The target was the secretion system C-terminal sorting domain-containing protein from a Crocinitomicaceae bacterium.

Target sequence: MSRIFLSSILMFLSLSVQAQFFVTPTDSIHETIYADSTISIFQIDLINETTDSLNLTWKLIEEEVVEGWDYNLCDLGECYVGVPNSSEMQTFSSGEAGFLKMLVNPLSIEGYGFWHFWVYPTGDEDNFVNLYFSVIASRTDGVLDVERETLVYPNPASNQIFISTNDLQSVQLFSLNGSLISELKSQSGVFDISAYQTGIYFLVLQNASGISTRKLVIK

Starting minibinder: MSKEEAREILKEVKKIIEKNLESKSEEEILNEVKNFLKEKGIKENEKIFKQLMIIAELIVKALKGYQGSDPEKFKKSAMRRGNEQLEKYLKADE

Here is the predicted structure of the unmutated complex.
């Protein structure tokens, strides 16, 4: 009996890897805005948890935005036109923060915008974290409909999807012939689909309101 | 309004923003910009008035709360983003 407890204690004493920066308030922003709003801001901060200065690079991995939105990214070092492929931020001191800040103007166009970034210590790309921004714009008279509507985005998708619904209980991926392929599990609110071949699928989604089905195109 | 006049007005708008960024709220700064545009004889229902107000909002929202080590470089980039928005508008409005 005591030998089993000692083994469990040794597992908890395993060396923990300390992150160089802390992501706040979340690594995944998911927001609904009014399509008639002007400029909305979405920001993720990256707090330097080392005792030294930190320099971070970000890289745009995937972008899916409805045509006609006006948007841009600012990081610690610069505000860009749109979102470039990658950039290095300014160096920042211990306890200070880098950031990714999205500014989005939907220009009265309903739809969605989705941005997936890697952020990593400059020169150490393999040590990245994932950051996600997802924004849905709807007209004011459609706000109640958005609460009842389940959205799966991006669609088409390559590597991951986000599912906009409250109290999501399960997500099942089916082939077009009706065969269950897998039950999908969330990682920080995002569902990894990178293991599946290009094709048309459907998702069976269960939440507190019941079951719904959505077509998914994996590209 | 000529394209050159619009650019000169944006230069003055940027000065108003820079002068008040640390001491005033976004709303207060945008009200000062609005008053400046009215003093220049630009009517609120004109497309250029609305566009200049959006550009001012963009610059202020980009700049507010910046805590980095090189605020002058960051400010220049936000102002450049505003310039690029004006040029996009002027090209589309021909």
């Amino acid at each position: 009996m005591s030998r089993i407890f000692l083994s469990s204690i040794l597992m908890f004493l395993s060396l923990s890897v300390q992150a160089q920066f802390f992501v706040t308030p979340t690594d995944s922003i998911h927001e609904t805005i009014y399509a008639d709003s002007t400029i909305s801001i979405f920001q993720i901060d990256l707090i330097n948890e080392t005792t030294d200065s930190l320099n971070l690079t970000w890289k745009l991995i995937e972008e899916e935005v409805v045509e006609g939105w006006d948007y841009n990214l600012c990081d610690l070092g610069e505000c860009y036109v749109g979102v470039p492929n990658s950039s290095e931020m300014q160096t920042f001191s211990s306890g200070e923060a880098g950031f990714l800040k999205m500014l989005v103007n939907p220009l009265s166009i309903e739809g969605y915008g989705f941005w997936h970034f890697w952020v990593y210590p400059t020169g150490d790309e393999d040590n990245f974290v994932n950051l996600y921004f997802s924004v849905i714009a709807s007209r004011t008279d459609g706000v109640l409909d958005v609460e009842r509507e389940t959205l799966v985005y991006p669609n088409p998708a390559s590597n991951q999807i986000f599912i906009s619904t409250n109290d999501l209980q399960s997500v099942q991926l089916f082939s077009l012939n009706g065969s269950l392929i897998s039950e999908l599990k969330s990682q920080s609110g995002v569902f990894d689909i990178s293991a599946y071949q290009t094709g048309i699928y459907f998702l069976v989604l269960q939440n507190a309101s019941g079951i719904s089905t959505r077509k998914l195109v994996i590209k | 309004m000529s394209k050159e006049e619009a650019r000169e007005i944006l230069k003055e708008v940027k000065k108003i923003i820079e002068k008040n960024l640390e001491s005033k709220s976004e709303e207060e700064i945008l009200n000062e910009v609005k008053n400046f545009l009215k003093e220049k004889g630009i009517k609120e229902n004109e497309k250029i008035f609305k566009q200049l107000m959006i550009i001012a909002e963009l610059i202020v929202k980009a700049l507010k709360g910046y805590q980095g080590s090189d605020p002058e470089k960051f400010k220049k980039s936000a102002m450049r983003r505003g310039n690029e928005q004006l040029e996009k508008y002027l090209k589309a409005d021909e």

All structures and effects described here were computed, and none was measured in an experiment.

## K73A

Binder K73, on helix 4, only grazed target G77 and Q90. According to the prediction, K73A made the binder far worse at holding the target, so the starting design remained the reference, the best design so far. The variant had no reliable pose, and the lysine's faint contacts did not explain the loss.

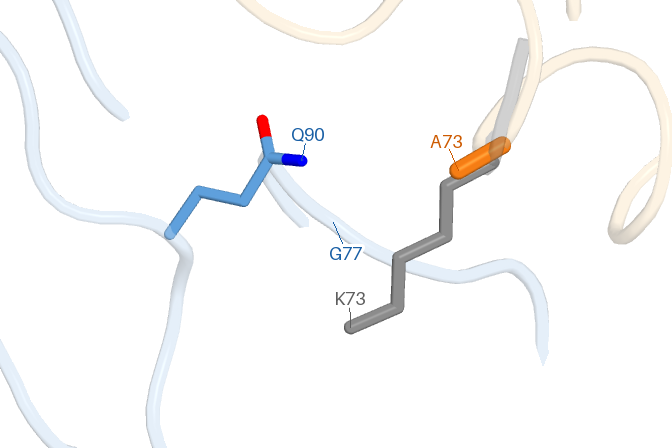
K73A near target G77 and Q90, with the old side chain gray, the new one orange and target residues blue. Only one of the repeated predictions is pictured each time, with dashes for its possible hydrogen bonds; the text goes by what most predictions agree on, which may be fewer bonds.

## A62F

Binder A62, on helix 3, hydrogen-bonded through its backbone to target K101. The predicted interaction between the target and the A62F variant suffered badly, and no convincing complex emerged. A phenyl ring probably could not fit where the backbone approached the target so closely.

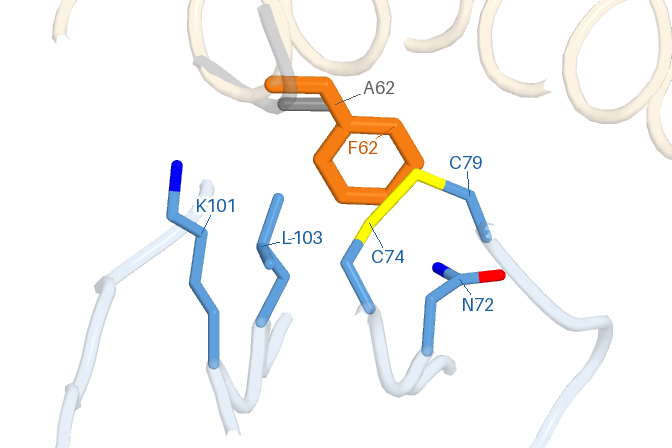
A62F with target N72, C74, C79, K101 and L103.

## K64R

Binder K64, in a loop, brushed target K101. With K64R, predicted binding was preserved, and the reference stayed. Arginine kept the positive charge, and its hydrogen bond to K101 came from the backbone, which may be why the side chain mattered little.

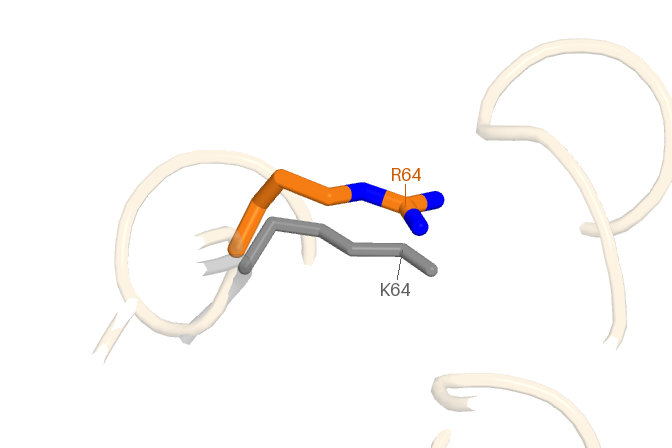
K64R, with no target residue close enough to be drawn.

## G68M

Binder G68, in the same loop, lay just within reach of target L76. G68M was predicted to make the binder much worse at holding the target, and the model could not place it with confidence. The loop may have needed glycine's small size or backbone freedom.

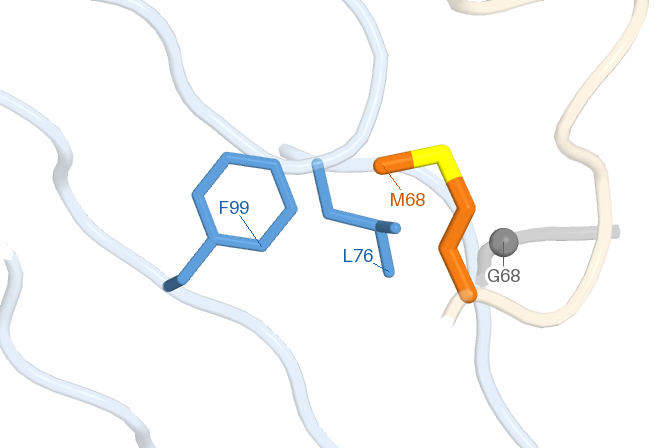
G68M with target L76 and F99.

## E57Q, Y66F and S69F

Binder E57 hydrogen-bonded to target T38 and rested on I39. Binder Y66 lay against target L76 and F99, with hydrogen bonds to Q90 and the L76 backbone, while binder S69 skimmed target Q90 and T91. The modelled interaction suffered severely, leaving no dependable pose. Losing a charge, losing a hydroxyl or adding bulk to the loop could each have contributed.

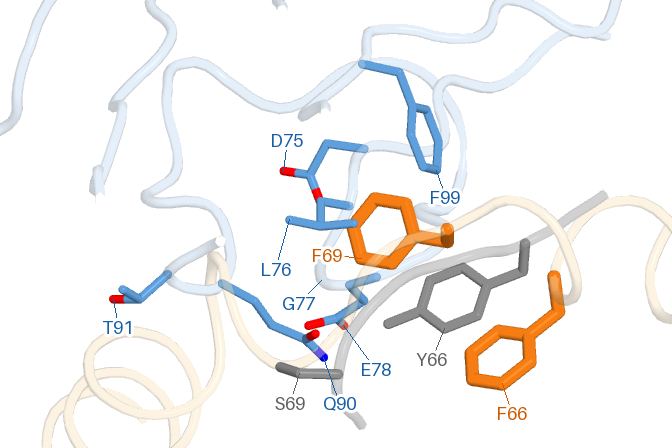
Y66F and S69F, overlaid on the reference pose, with target L76, Q90, T91, F99 and their neighbors.

## F74K

Binder F74, on helix 4, nestled among target C74, L76, E78, C79 and F99. With F74K, predicted binding was greatly diminished, and the binder found no settled position. This mostly nonpolar patch probably suited an aromatic ring much better than a charge that is costly to bury.

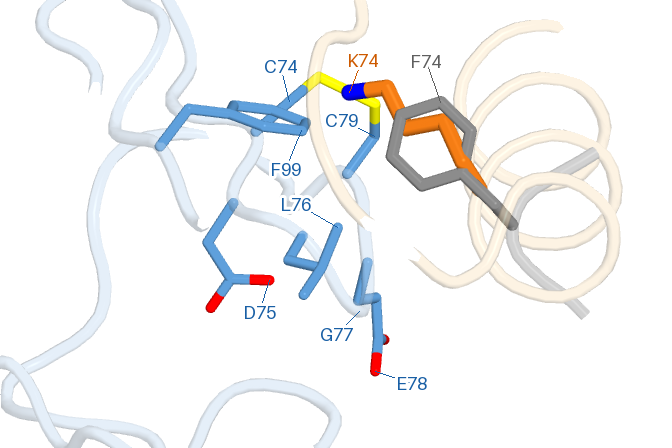
F74K, overlaid on the reference pose, with target C74 through C79 and F99.

## L58R, S69I and S77A

Binder L58 sat against target I39 and L103, and binder S69 grazed target Q90 and T91. Binder S77 touched target E78 and hydrogen-bonded to the C79 backbone. According to the prediction, these substitutions left the binder far worse at holding the target, with no trustworthy pose. Arginine among hydrophobic residues and the missing serine hydroxyl at 77 were plausible causes, but neither was tested alone.

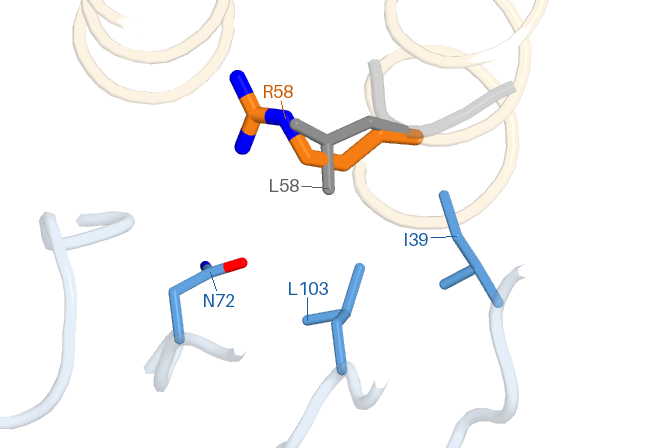
L58R, overlaid on the reference pose, with target I39, N72 and L103.

## Q85Y

Binder Q85, on helix 4, hydrogen-bonded to target D70. The predicted interaction benefited from Q85Y, which became the reference. Tyrosine hydrogen-bonded to target D70 and N72 and lay against D70 and V81, so it probably helped by covering more surface while keeping a polar group. Elsewhere, binder E57 gained a hydrogen bond to the target I39 backbone, and binder R81 stopped packing against target N72.

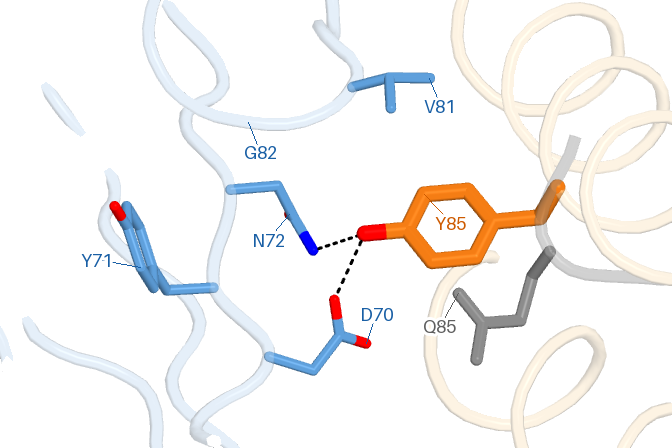
Q85Y with target D70, Y71, N72, V81 and G82.

## R81M

Binder R81, a turn away, hydrogen-bonded to target N72 and the Y80 backbone and lay along C79, Y80 and V81. With R81M, predicted binding was enhanced, and this variant took over as the reference.

Methionine fitted against target N72, C79 and Y80, suggesting that a flexible nonpolar chain was worth more here than arginine's hydrogen bonds. Binder L58 and Y85 also settled against target N72. Binder K88 formed a salt bridge with target D70, while Y85 lost its hydrogen bond there.

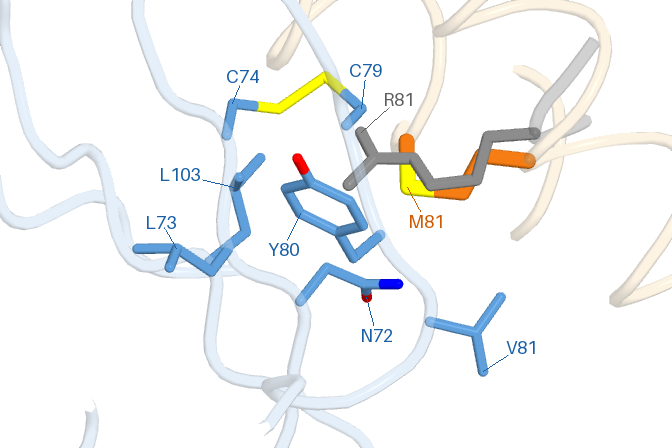
R81M with target N72, C74, C79, Y80, V81 and nearby residues.

## M81S

Binder M81 now covered target N72, C79 and Y80. M81S was predicted to make the binder worse at holding the target, so methionine stayed. Serine reached only C79, and binder E84 lost its contact with target V81. The short side chain apparently left the site underfilled.

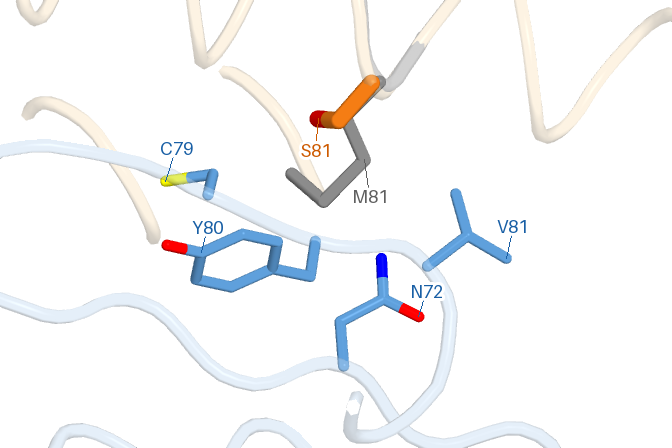
M81S with target N72, C79, Y80 and V81.

## F36L, Q51K and Y85M

Binder F36 (helix 2) and Q51 (helix 3) had no lasting target contact, whereas binder Y85 touched target D70, N72 and V81 and hydrogen-bonded to N72. The computed interaction benefited, and all three substitutions entered the reference.

Binder L36 and K51 still made no steady contact. Binder M85 lay against target D70 and V81, and binder Y89 gained a hydrogen bond to that aspartate. Repacking there may have helped, but so might indirect effects of the other two substitutions.

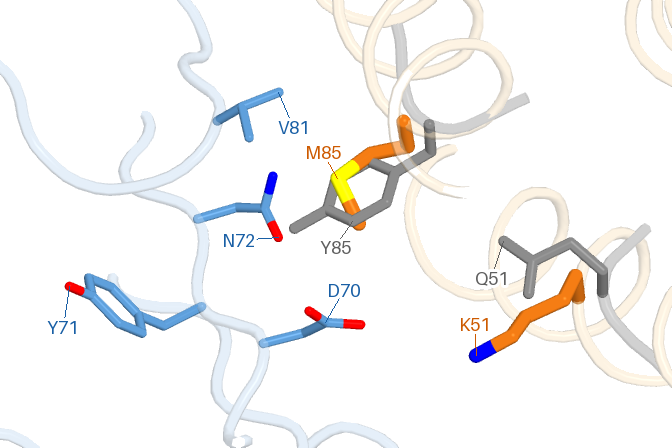
Y85M and Q51K, with target D70, Y71, N72 and V81.

## M81L

Binder M81 still rested on target N72, C79 and Y80. With M81L, predicted binding was preserved, and the reference was unchanged. Leucine kept those contacts and added target V81, consistent with a site that accepted nonpolar chains of about this size.

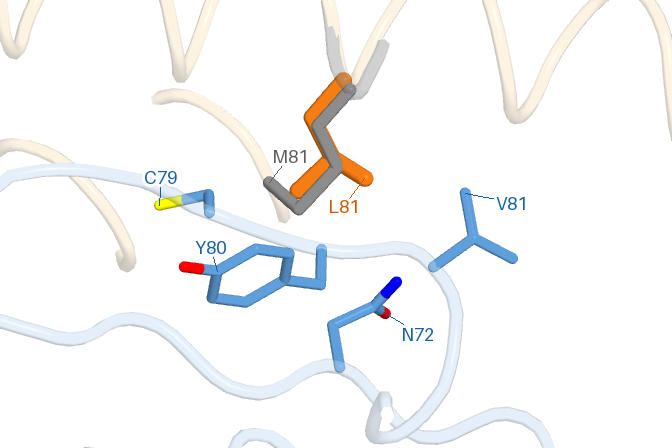
M81L with target N72, C79, Y80 and V81.

## M81Y

Tyrosine was next to replace binder M81 against target N72, C79 and Y80. According to the prediction, M81Y made the binder far worse at holding the target.

The ring kept those contacts, reached V81 and hydrogen-bonded to N72. However, binder L58 lost target N72, binder M85 lost target D70, and binder E57 lost its bond to the target I39 backbone. The rigid ring probably gained its own contacts by shifting the rest of the interface.

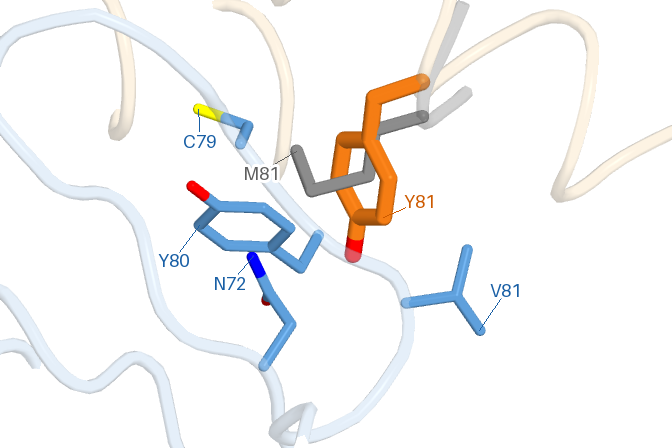
M81Y with target N72, C79, Y80 and V81.

## D70N

The binder's own D70, a loop residue, made only glancing contact with target Q90. The modelled interaction was essentially unaffected by D70N, which was not kept. Asparagine was just as peripheral, and although nearby loop contacts shifted, the charge seemed unimportant.

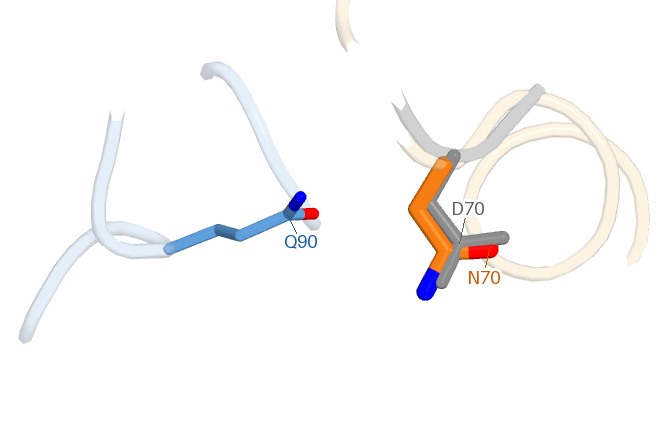
Binder substitution D70N with target Q90.

## K61Y, Y66M and A78I

Binder K61 lay across target I39 and I41 and hydrogen-bonded through its backbone to K101. Binder Y66 rested on target F99, and binder A78 grazed target C79. In the triple variant, predicted binding was sharply diminished.

Binder Y61 contacted target I41, K101 and L103, and binder I78 met target C79, but binder M66 had no steady partner. The backbone bonds from binder A62 and K64 to target K101 also disappeared. Added bulk or the missing ring at 66 may have unseated this region.

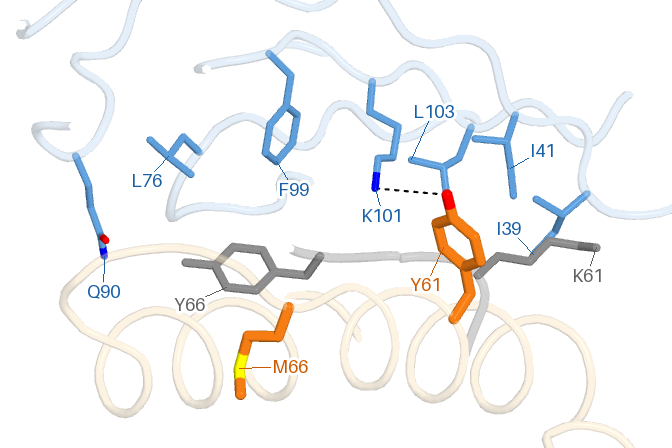
K61Y and Y66M with target I39, I41, F99, K101 and neighboring residues.

## I54Y, K61Q and K88H

Binder I54 skimmed target I39, N105 and L107. Binder K61 touched target I39, I41 and K101, and binder K88 formed a salt bridge with target D70. Together the substitutions were predicted to make the binder worse at holding the target.

Binder Y54 lay against target I39 and N105, but binder Q61 lost I39, and binder H88 made no lasting contact. Losing the salt bridge was a plausible cost, though it was not isolated.

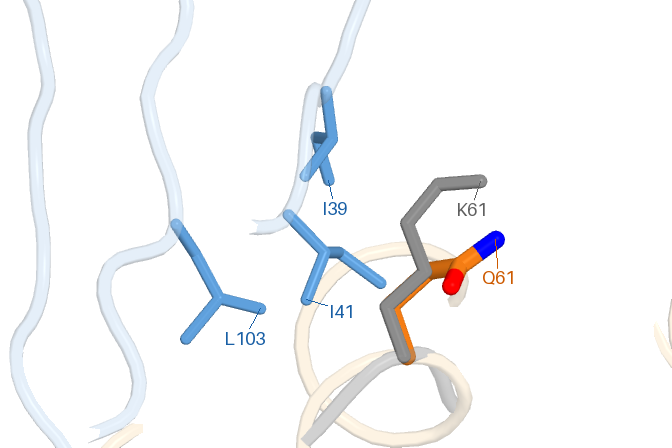
K61Q with target I39, I41 and L103.

## E84D

Binder E84, on helix 4, leaned on target V81. The predicted interaction was unaffected by E84D, and the reference stood. The shorter aspartate hardly reached V81, suggesting that this contact contributed little.

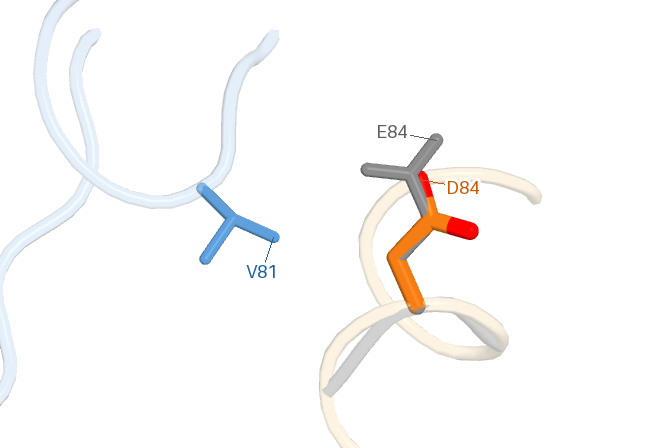
E84D with target V81.

## E84K

This substitution reversed the charge of binder E84, beside target V81. With E84K, predicted binding was preserved, and glutamate stayed. Lysine also leaned on V81, so the position appeared to tolerate either charge.

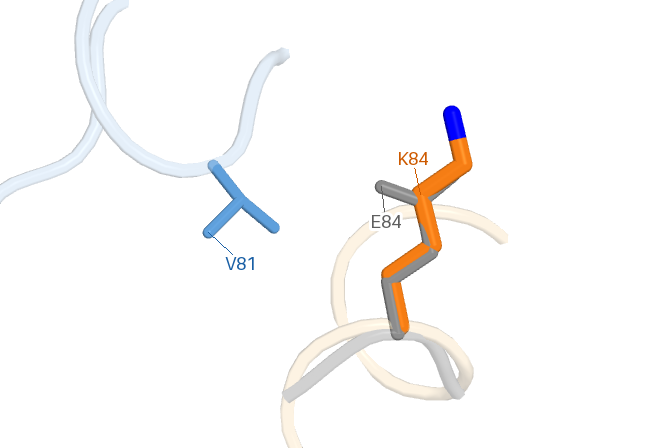
E84K with target V81.

## The resulting design

The best design was the F36L, Q51K and Y85M variant, which differed from the start by F36L, Q51K, R81M and Q85M. It was predicted to bind far better than the starting design, with a confidently modelled interface.

Final sequence: MSKEEAREILKEVKKIIEKNLESKSEEEILNEVKNLLKEKGIKENEKIFKKLMIIAELIVKALKGYQGSDPEKFKKSAMRMGNEMLEKYLKADE

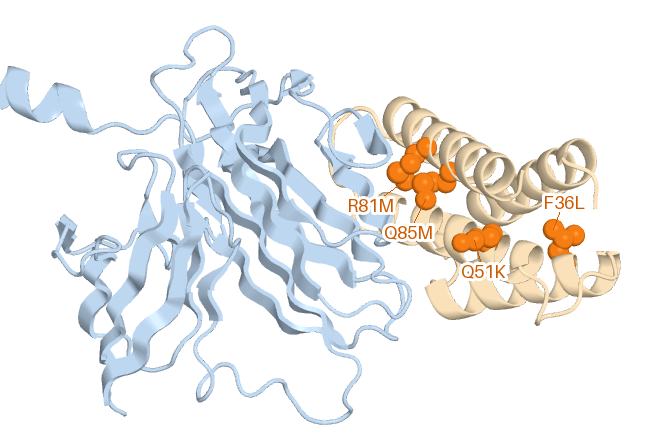
The final complex, with the target pale blue, the binder pale orange and side chains that differ from the start as orange spheres.

The predictions favored nonpolar side chains of suitable size on binder helix 4. Binder F74 covered the patch around target C74, L76, C79 and F99. Binder position 81 needed a medium-sized chain, methionine or leucine, against target N72, C79 and Y80. At binder position 85, facing target D70 and V81, tyrosine improved on glutamine, and methionine served in the best design.

Polar contacts surrounded that packing: binder S77 and R80 met target E78, and binder K88 and Y89 met target D70. On helix 3 and the following loop, binder E57, L58 and K61 gathered around target I39, and binder Y66 covered target F99. These residues were changed only in groups, if at all, so their individual importance remained uncertain.

The predictions argued against phenylalanine at binder position 62, methionine at 68, alanine at 73, lysine at 74, and serine or tyrosine at 81. Binder positions 64, 70 and 84 tolerated the substitutions tried. Overall, the predictions favored filling the surface around target C79 and V81 without disturbing the binder's close backbone approach to target K101.